The binder covered a largely helical surface of a Mycobacterium FCD domain protein, where leucines, isoleucines and aromatic rings lay among scattered charged side chains. All structures described here, and every gain, loss or lack of change, were computed rather than measured.

Target sequence: MLPLTRQDIHDIFWLQATIATELAATATDLITDAEIDELEHLNEELAAAVGSGDTEAIASAEFAFHRVFNQASGRIKLAFFLLHAARYMPALVYAADPDWGAAAVANHRQLISALRSRDKAAVLEHTTWQFTDGAERLIQKLERTGIWR

Starting 80-residue minibinder: SSEDEKFAKEFIEFFRSRDPEVLYDLIYLIKLYEKEAEETDDPEEKERYNKIAEAIKKVIKILFPGLTKEEFKELMKEVD

The predicted pose of the binder on its target:
Amino acid sequence: MLPLTRQDIHDIFWLQATIATELAATATDLITDAEIDELEHLNEELAAAVGSGDTEAIASAEFAFHRVFNQASGRIKLAFFLLHAARYMPALVYAADPDWGAAAVANHRQLISALRSRDKAAVLEHTTWQFTDGAERLIQKLERTGIWR
Amino acid sequence: SSEDEKFAKEFIEFFRSRDPEVLYDLIYLIKLYEKEAEETDDPEEKERYNKIAEAIKKVIKILFPGLTKEEFKELMKEVD
Repeated sequence: MLPLTRQDIHDIFWLQATIATELAATATDLITDAEIDELEHLNEELAAAVGSGDTEAIASAEFAFHRVFNQASGRIKLAFFLLHAARYMPALVYAADPDWGAAAVANHRQLISALRSRDKAAVLEHTTWQFTDGAERLIQKLERTGIWR
Repeated sequence: SSEDEKFAKEFIEFFRSRDPEVLYDLIYLIKLYEKEAEETDDPEEKERYNKIAEAIKKVIKILFPGLTKEEFKELMKEVD
């Protein structure tokens, strides 16, 4: 079995970002104001979970947020793929770096603002950022474990 | 530290899936995006769909490192 490399992790998160931006582009056109209100509510739940340090609540709120957003694209199988099969792993990123939680909450606020204005370029920017930021935090944690020495 | 060691072990176990349903879903999605790429007249959509299909192929190599090229080709023929 070949060892996991830094490049493998970059490729997984790049795939996540690529799929997520495909869903986000379509969702920007189709998402309803009611669904955007639900995203805002879910981000408030995430913020509360981050404040309490409850890893399971953090993962649950983060998955729920992305489920609502990705499903607004109408691409249900791809949305499921992103969250489950492509190894989207918010609990692991939070465990690697707890500061990720507040960063995710802040980025979601910018994403929500972009969705309300239907600013697709900003939606894609904030969608991509989340995965590239998560990858960097995970790689830094794995460096500290010595896995690549 | 033992916490770092535990994190690394849990990460590797999470990352190396052996669930065959995941593999079939990944193959299905490759075929879906390759078909979408063939059917669109928009060159930007075509490039994006092909990029996604190729990305999924890379993820299969990461998640299922024991899958041979022959086995992959057979799955591509069988999954509808």

The binder's first helix placed phenylalanines against target Leu4, Leu92, Leu138 and Leu142. Its second helix met target Lys77, Leu78 and Phe81, and its third ran along the target helix bearing Ile12, Trp14, Leu15 and Glu22. Each candidate was made from, and compared with, the best design so far, called the template.

The first candidate, Asp25Ser with Tyr33Phe, outperformed the starting design in silico by a wide margin. In the second helix, Asp25 had only grazed target Phe80, whereas serine settled against target Phe81 and Ala85. Phe33 kept the tyrosine's contact with target Leu78 and added Ile19. Shedding a charge and a hydroxyl plausibly suited this oily patch, though neither replacement was tested alone. Both entered the template.

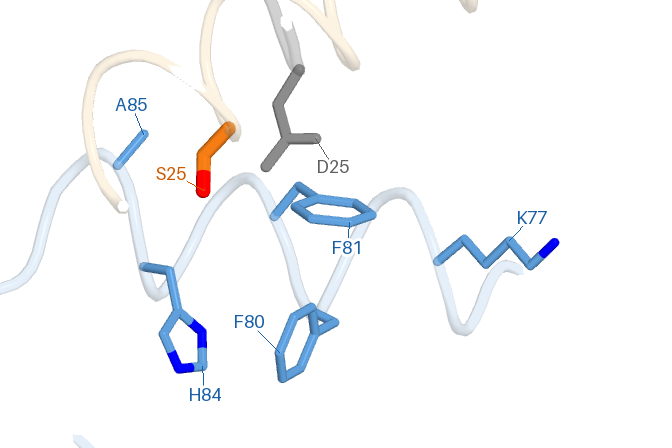
Asp25Ser near target Phe80, Phe81 and Ala85, with the old side chain gray, the new one orange and target residues blue. Throughout, dashed lines are the polar contacts of just the one model drawn; only those that persist from model to model count as bonds in the text.

Phe14Gln and Ile56Ala together increased predicted affinity. In the first helix, glutamine touched target Tyr88 and Leu92 as the ring had, while in the third, alanine nearly lost contact with target Leu15. The second helix gained contacts with target Phe80, Phe81 and His84, suggesting that the smaller side chains let the binder seat differently. This pair was carried forward too.

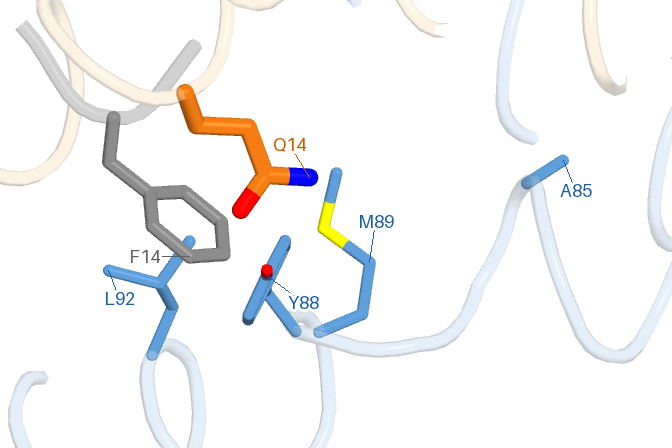
Phe14Gln beside target Tyr88, Met89 and Leu92.

With Ala55Trp and Ile62Trp, predicted affinity decreased sharply. These third-helix positions had rested against the target, Ala55 on Trp14 and Ile62 on Asp8 and Ile12. The candidate could not be placed reliably, so crowding by the bulky indole rings was only a possible explanation. The template stood.

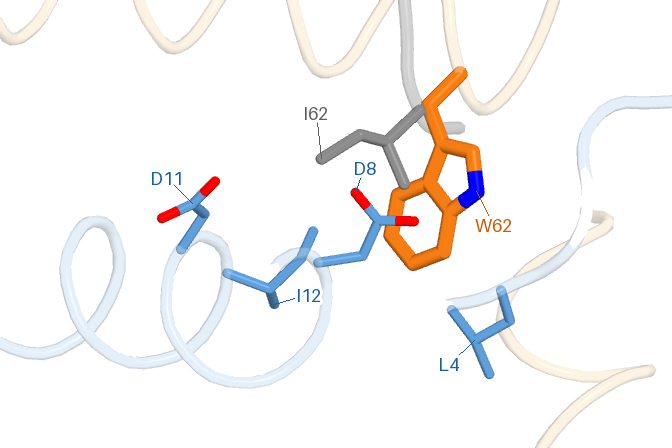
Ile62Trp with target Asp8, Asp11 and Ile12.

Ser25Leu with Arg48Tyr left predicted affinity about the same. Leucine extended the serine's contact with target Phe81 to Phe80 and His84. In the third helix, tyrosine traded the arginine's salt bridge to target Glu22 for a hydrogen bond and also touched target Thr18. The added contacts brought no net benefit, and neither replacement was kept.

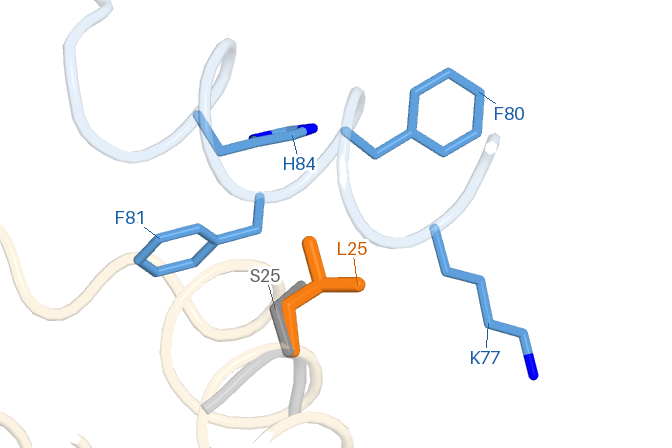
Ser25Leu among target Phe80, Phe81 and His84.

A candidate carrying Ser25Met and Leu29Lys greatly underperformed the template in silico and yielded no trustworthy complex. Ser25 had touched target Phe81, while Leu29, a helical turn away, had nestled among target Leu15, Ile19 and Phe81. Burying a lysine's charge there would probably be costly, although methionine may have contributed.

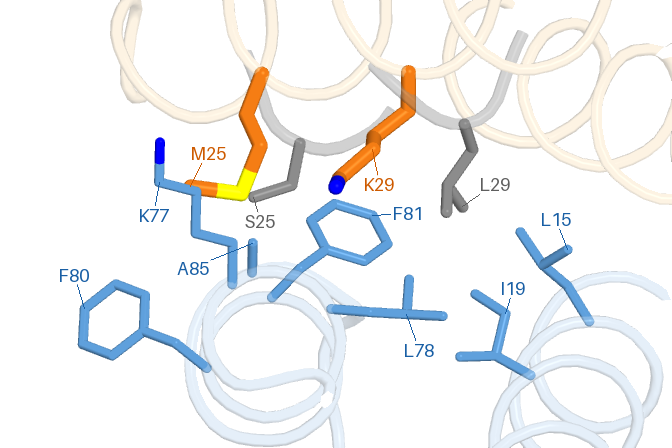
Leu29Lys and Ser25Met facing target Leu15, Ile19 and Phe81.

Predicted affinity decreased when Arg16Ser accompanied Ser25Gln. Arg16, in the loop after the first helix, had lain against target Met1, which the short serine scarcely reached. Gln25 retained target Phe81 and added Phe80, but binder Val22 lost target His84. Either the shortened loop side chain or a polar amide among aromatic rings could have been responsible, and both were discarded.

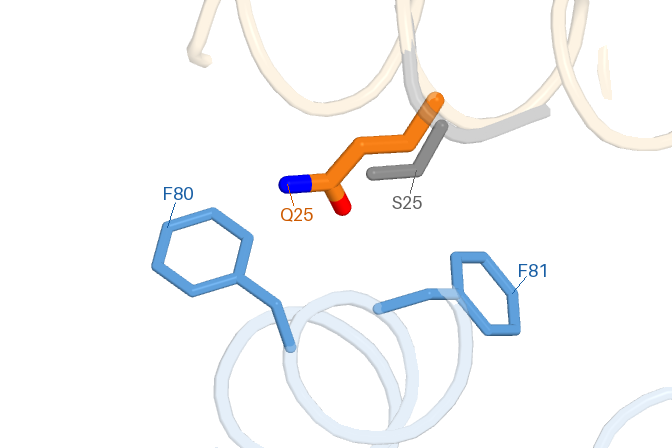
Ser25Gln next to target Phe80 and Phe81.

Arg48His plus Ala55Gly performed on a par with the template in silico. Histidine formed a hydrogen bond to target Glu22 in place of the salt bridge, and glycine only brushed the target Trp14 that alanine had leaned on. This stretch of the third helix apparently tolerated lighter contact, but the template was unchanged.

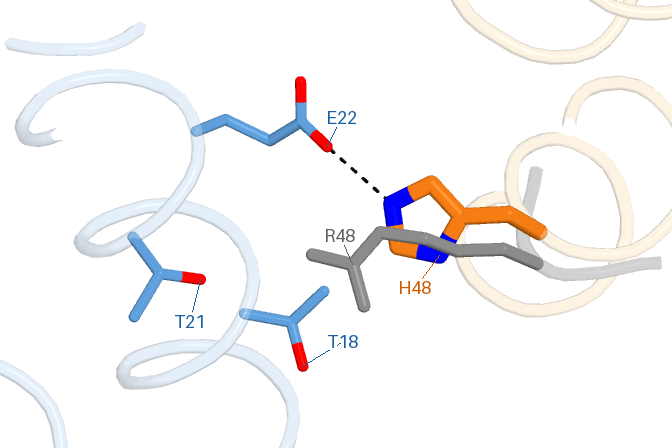
Arg48His near target Thr18, Thr21 and Glu22.

Pairing Arg48Tyr with Lys51Val made no appreciable difference to predicted affinity. Tyrosine again engaged target Thr18 and Glu22, and valine took over the lysine's contact with target Trp14. Since lysine has a hydrocarbon stem, either residue could presumably offer that ring a nonpolar surface. The pair was not adopted.

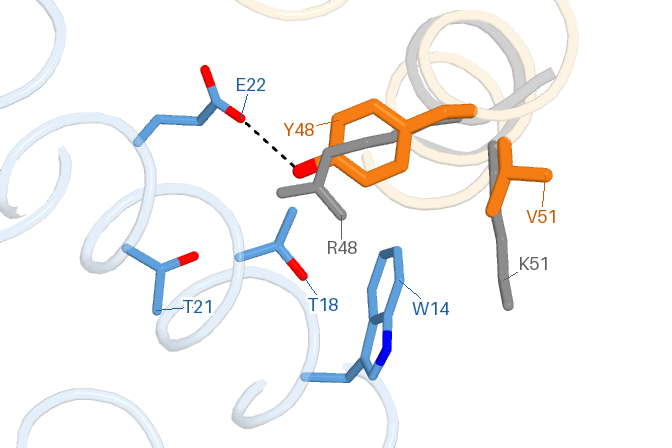
Arg48Tyr and Lys51Val along target Trp14, Thr18 and Glu22.

The candidate with Val22Leu and Ser25Ala roughly matched the template in silico and did not displace it. In the second helix, Leu22 kept target His84 and Ala85 and reached Phe81, while Ala25 added target Phe80. Meanwhile, binder Asp4 lost its salt bridge to target Lys141, so gains and losses may have cancelled.

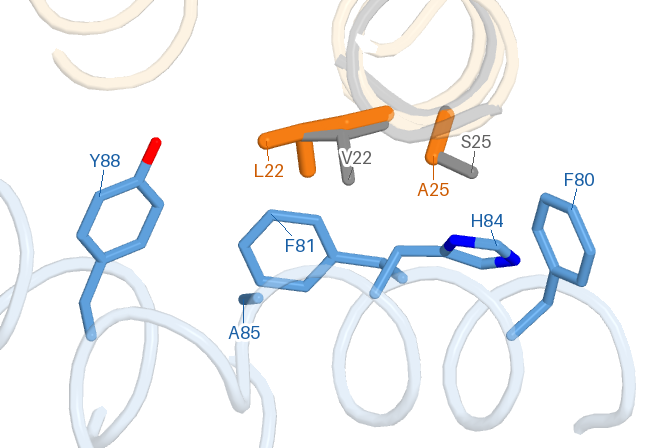
Val22Leu and Ser25Ala by target Phe80, Phe81, His84 and Ala85.

Ser25Met combined with Ile52Gln produced a large decrease in predicted affinity, and no dependable binding arrangement emerged. Ile52 had sat against target Thr18 from the third helix, and a polar amide may have served poorly there. However, both candidates containing Met25 had now fared badly, so glutamine could not be singled out.

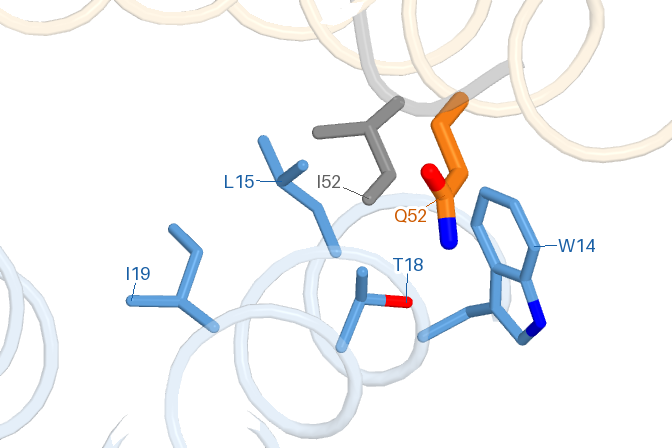
Ile52Gln opposite target Trp14, Leu15, Thr18 and Ile19.

Asp19Glu with the reversal Ala56Ile underperformed heavily in silico. In the binder's loop, glutamate turned a marginal contact with target Arg87 into a salt bridge, and Ile56 regained target Leu15. Yet binder Leu29 lost target Leu15 and Ile19, touching Leu78 instead. The restored isoleucine may have displaced Leu29, a reading consistent with the earlier gain when alanine came in, though neither comparison isolated position 56.

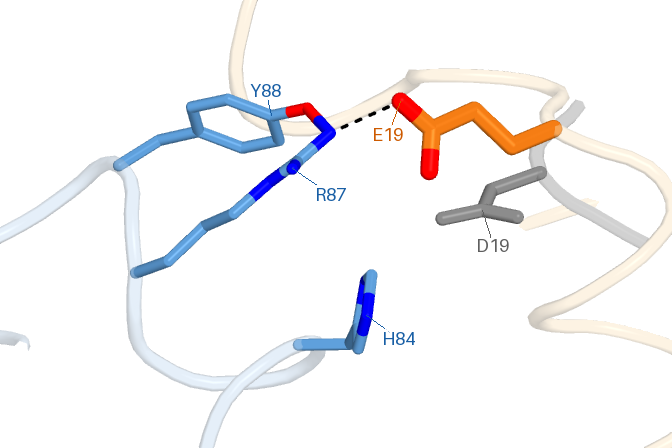
Asp19Glu near target His84, Arg87 and Tyr88.

Predicted affinity held roughly steady with Phe11His and Arg48Tyr. Phe11, in the first helix, had contacted target Leu4, Ile9, Leu138 and Leu142; histidine kept Leu138 and met Pro90 and Val93. Binder Phe15 picked up target Tyr88 and Leu138, perhaps compensating, while Tyr48 behaved as before. The template was retained.

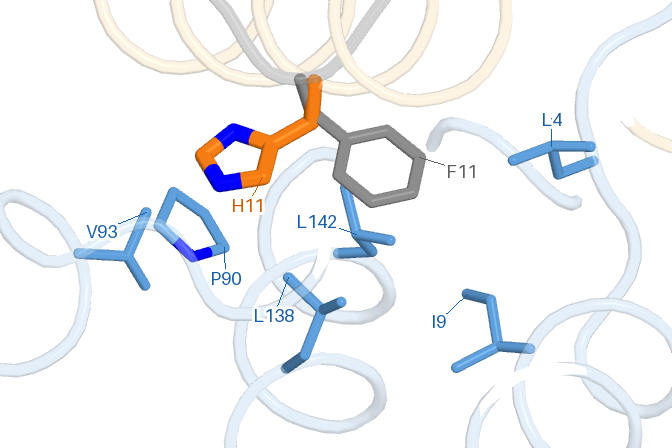
Phe11His amid target Leu4, Pro90, Val93, Leu138 and Leu142.

Glu21Arg and Leu29Tyr decreased predicted affinity steeply. Glu21, in the second helix, had lain against target Phe80 and His84, but arginine found no lasting partner. Tyr29 kept target Phe81 but left Leu15 and Ile19 for Lys77 and Leu78, hydrogen bonding to their backbone. The new bonds apparently did not make up for the contacts lost at the two positions.

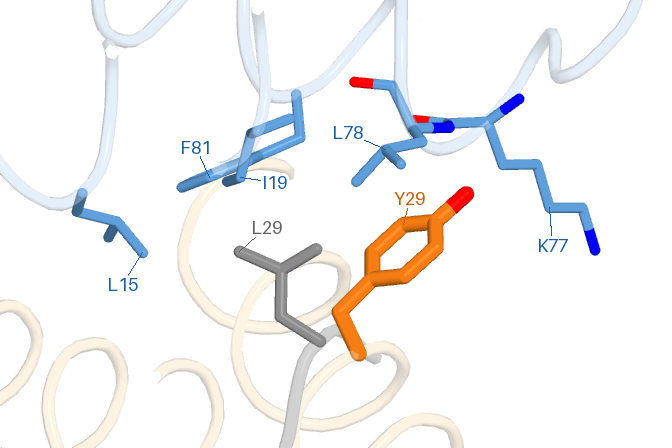
Leu29Tyr with target Leu15, Ile19, Lys77, Leu78 and Phe81.

A candidate bearing Leu26Phe and Lys58Glu underperformed in silico. In the second helix, phenylalanine met target Phe81 just as leucine had. In the third, Lys58 had formed a salt bridge with target Asp11, whereas glutamate made no stable contact. Placing like charges near each other was a likely cause, though the larger ring could not be cleared.

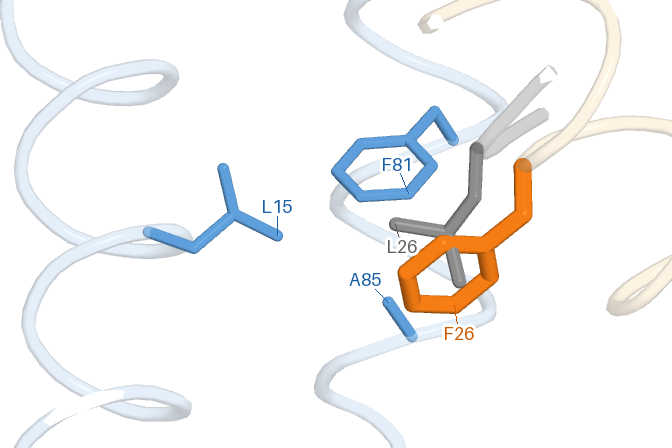
Leu26Phe beside target Leu15, Phe81 and Ala85.

Phe11Leu together with Arg16Phe outperformed the template in silico. Where Arg16 had touched only target Met1, phenylalanine entered a hydrophobic cluster of target Leu4, Ile9, Ile12, Phe13 and Leu138. Leu11 gave up target Leu4 and Ile9, kept Leu138 and Leu142, and added Leu92 and Lys141. The smaller leucine may have made room for the incoming ring, and the pair became part of the template.

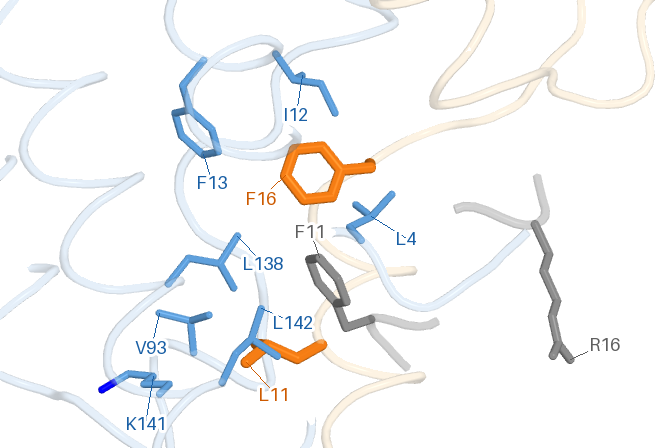
Phe11Leu and Arg16Phe among target Leu4, Ile12, Phe13, Leu138 and Leu142.

On this template, Arg48Tyr with Lys69Asp left predicted affinity essentially unchanged. Tyrosine once more exchanged the salt bridge to target Glu22 for a hydrogen bond and a contact with Thr18. Position 69, in the fourth helix, had no persistent target partner with either charge. Neither replacement was carried forward.

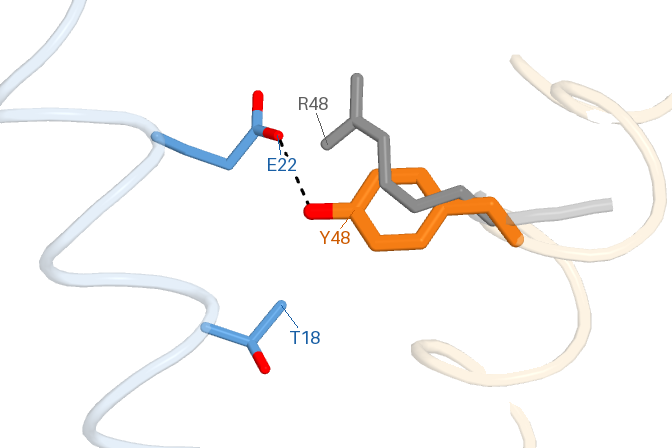
Arg48Tyr facing target Thr18 and Glu22.

Gln14Val and Val22Lys brought a large decrease in predicted affinity. Gln14 had touched target Pro90 and Leu92 and hydrogen bonded to the Leu92 backbone; valine, whose side chain cannot form such a bond, kept only Pro90. Lys22 retained target Ala85 but lost His84, and neighbouring binder residues let go of target Phe80 and Phe81. Either disturbance could have accounted for the result.

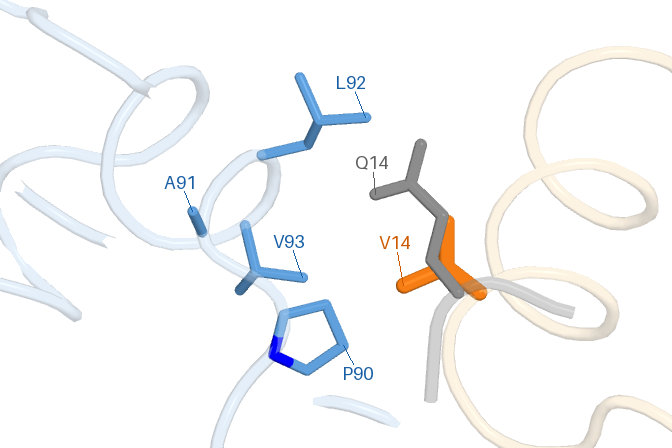
Gln14Val near target Pro90, Ala91, Leu92 and Val93.

The best design overall carried Phe11Leu, Phe14Gln, Arg16Phe, Asp25Ser, Tyr33Phe and Ile56Ala. It far outperformed the starting design in silico, and its interface was predicted with confidence.

Final sequence: SSEDEKFAKELIEQFFSRDPEVLYSLIYLIKLFEKEAEETDDPEEKERYNKIAEAAKKVIKILFPGLTKEEFKELMKEVD

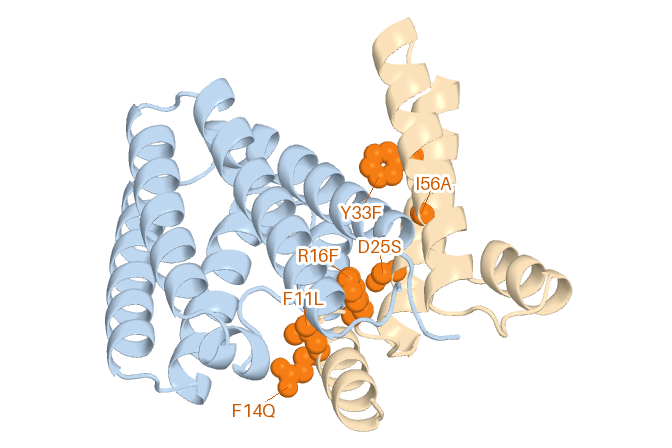
The final complex, with the target pale blue, the binder pale orange and side chains that differ from the start as orange spheres.

The predictions favored hydrophobic side chains fitted to the target's nonpolar patches. Around the first helix, that meant Leu11, Phe15 and Phe16 surrounding target Leu138, with Gln14 supplying a hydrogen bond to the backbone of target Leu92. In the second helix, it meant Leu29 against target Leu15, Ile19 and Phe81, Phe33 against target Ile19 and Leu78, and a nonpolar residue at position 22. Serine, alanine and leucine all appeared acceptable at position 25. In the third helix, the favored designs kept a small residue at 56 and a positive charge at 58, opposite target Asp11, while positions 48 and 51 were tolerant.

Because replacements came in pairs, the warnings remained inferences. The predictions disfavored candidates with lysine at binder position 22 or 29, tyrosine at 29, methionine at 25, glutamate at 58, or tryptophans at 55 and 62. They also argued against gaining a hydrogen bond or salt bridge at the cost of the contact between binder Leu29 and target Leu15 and Ile19.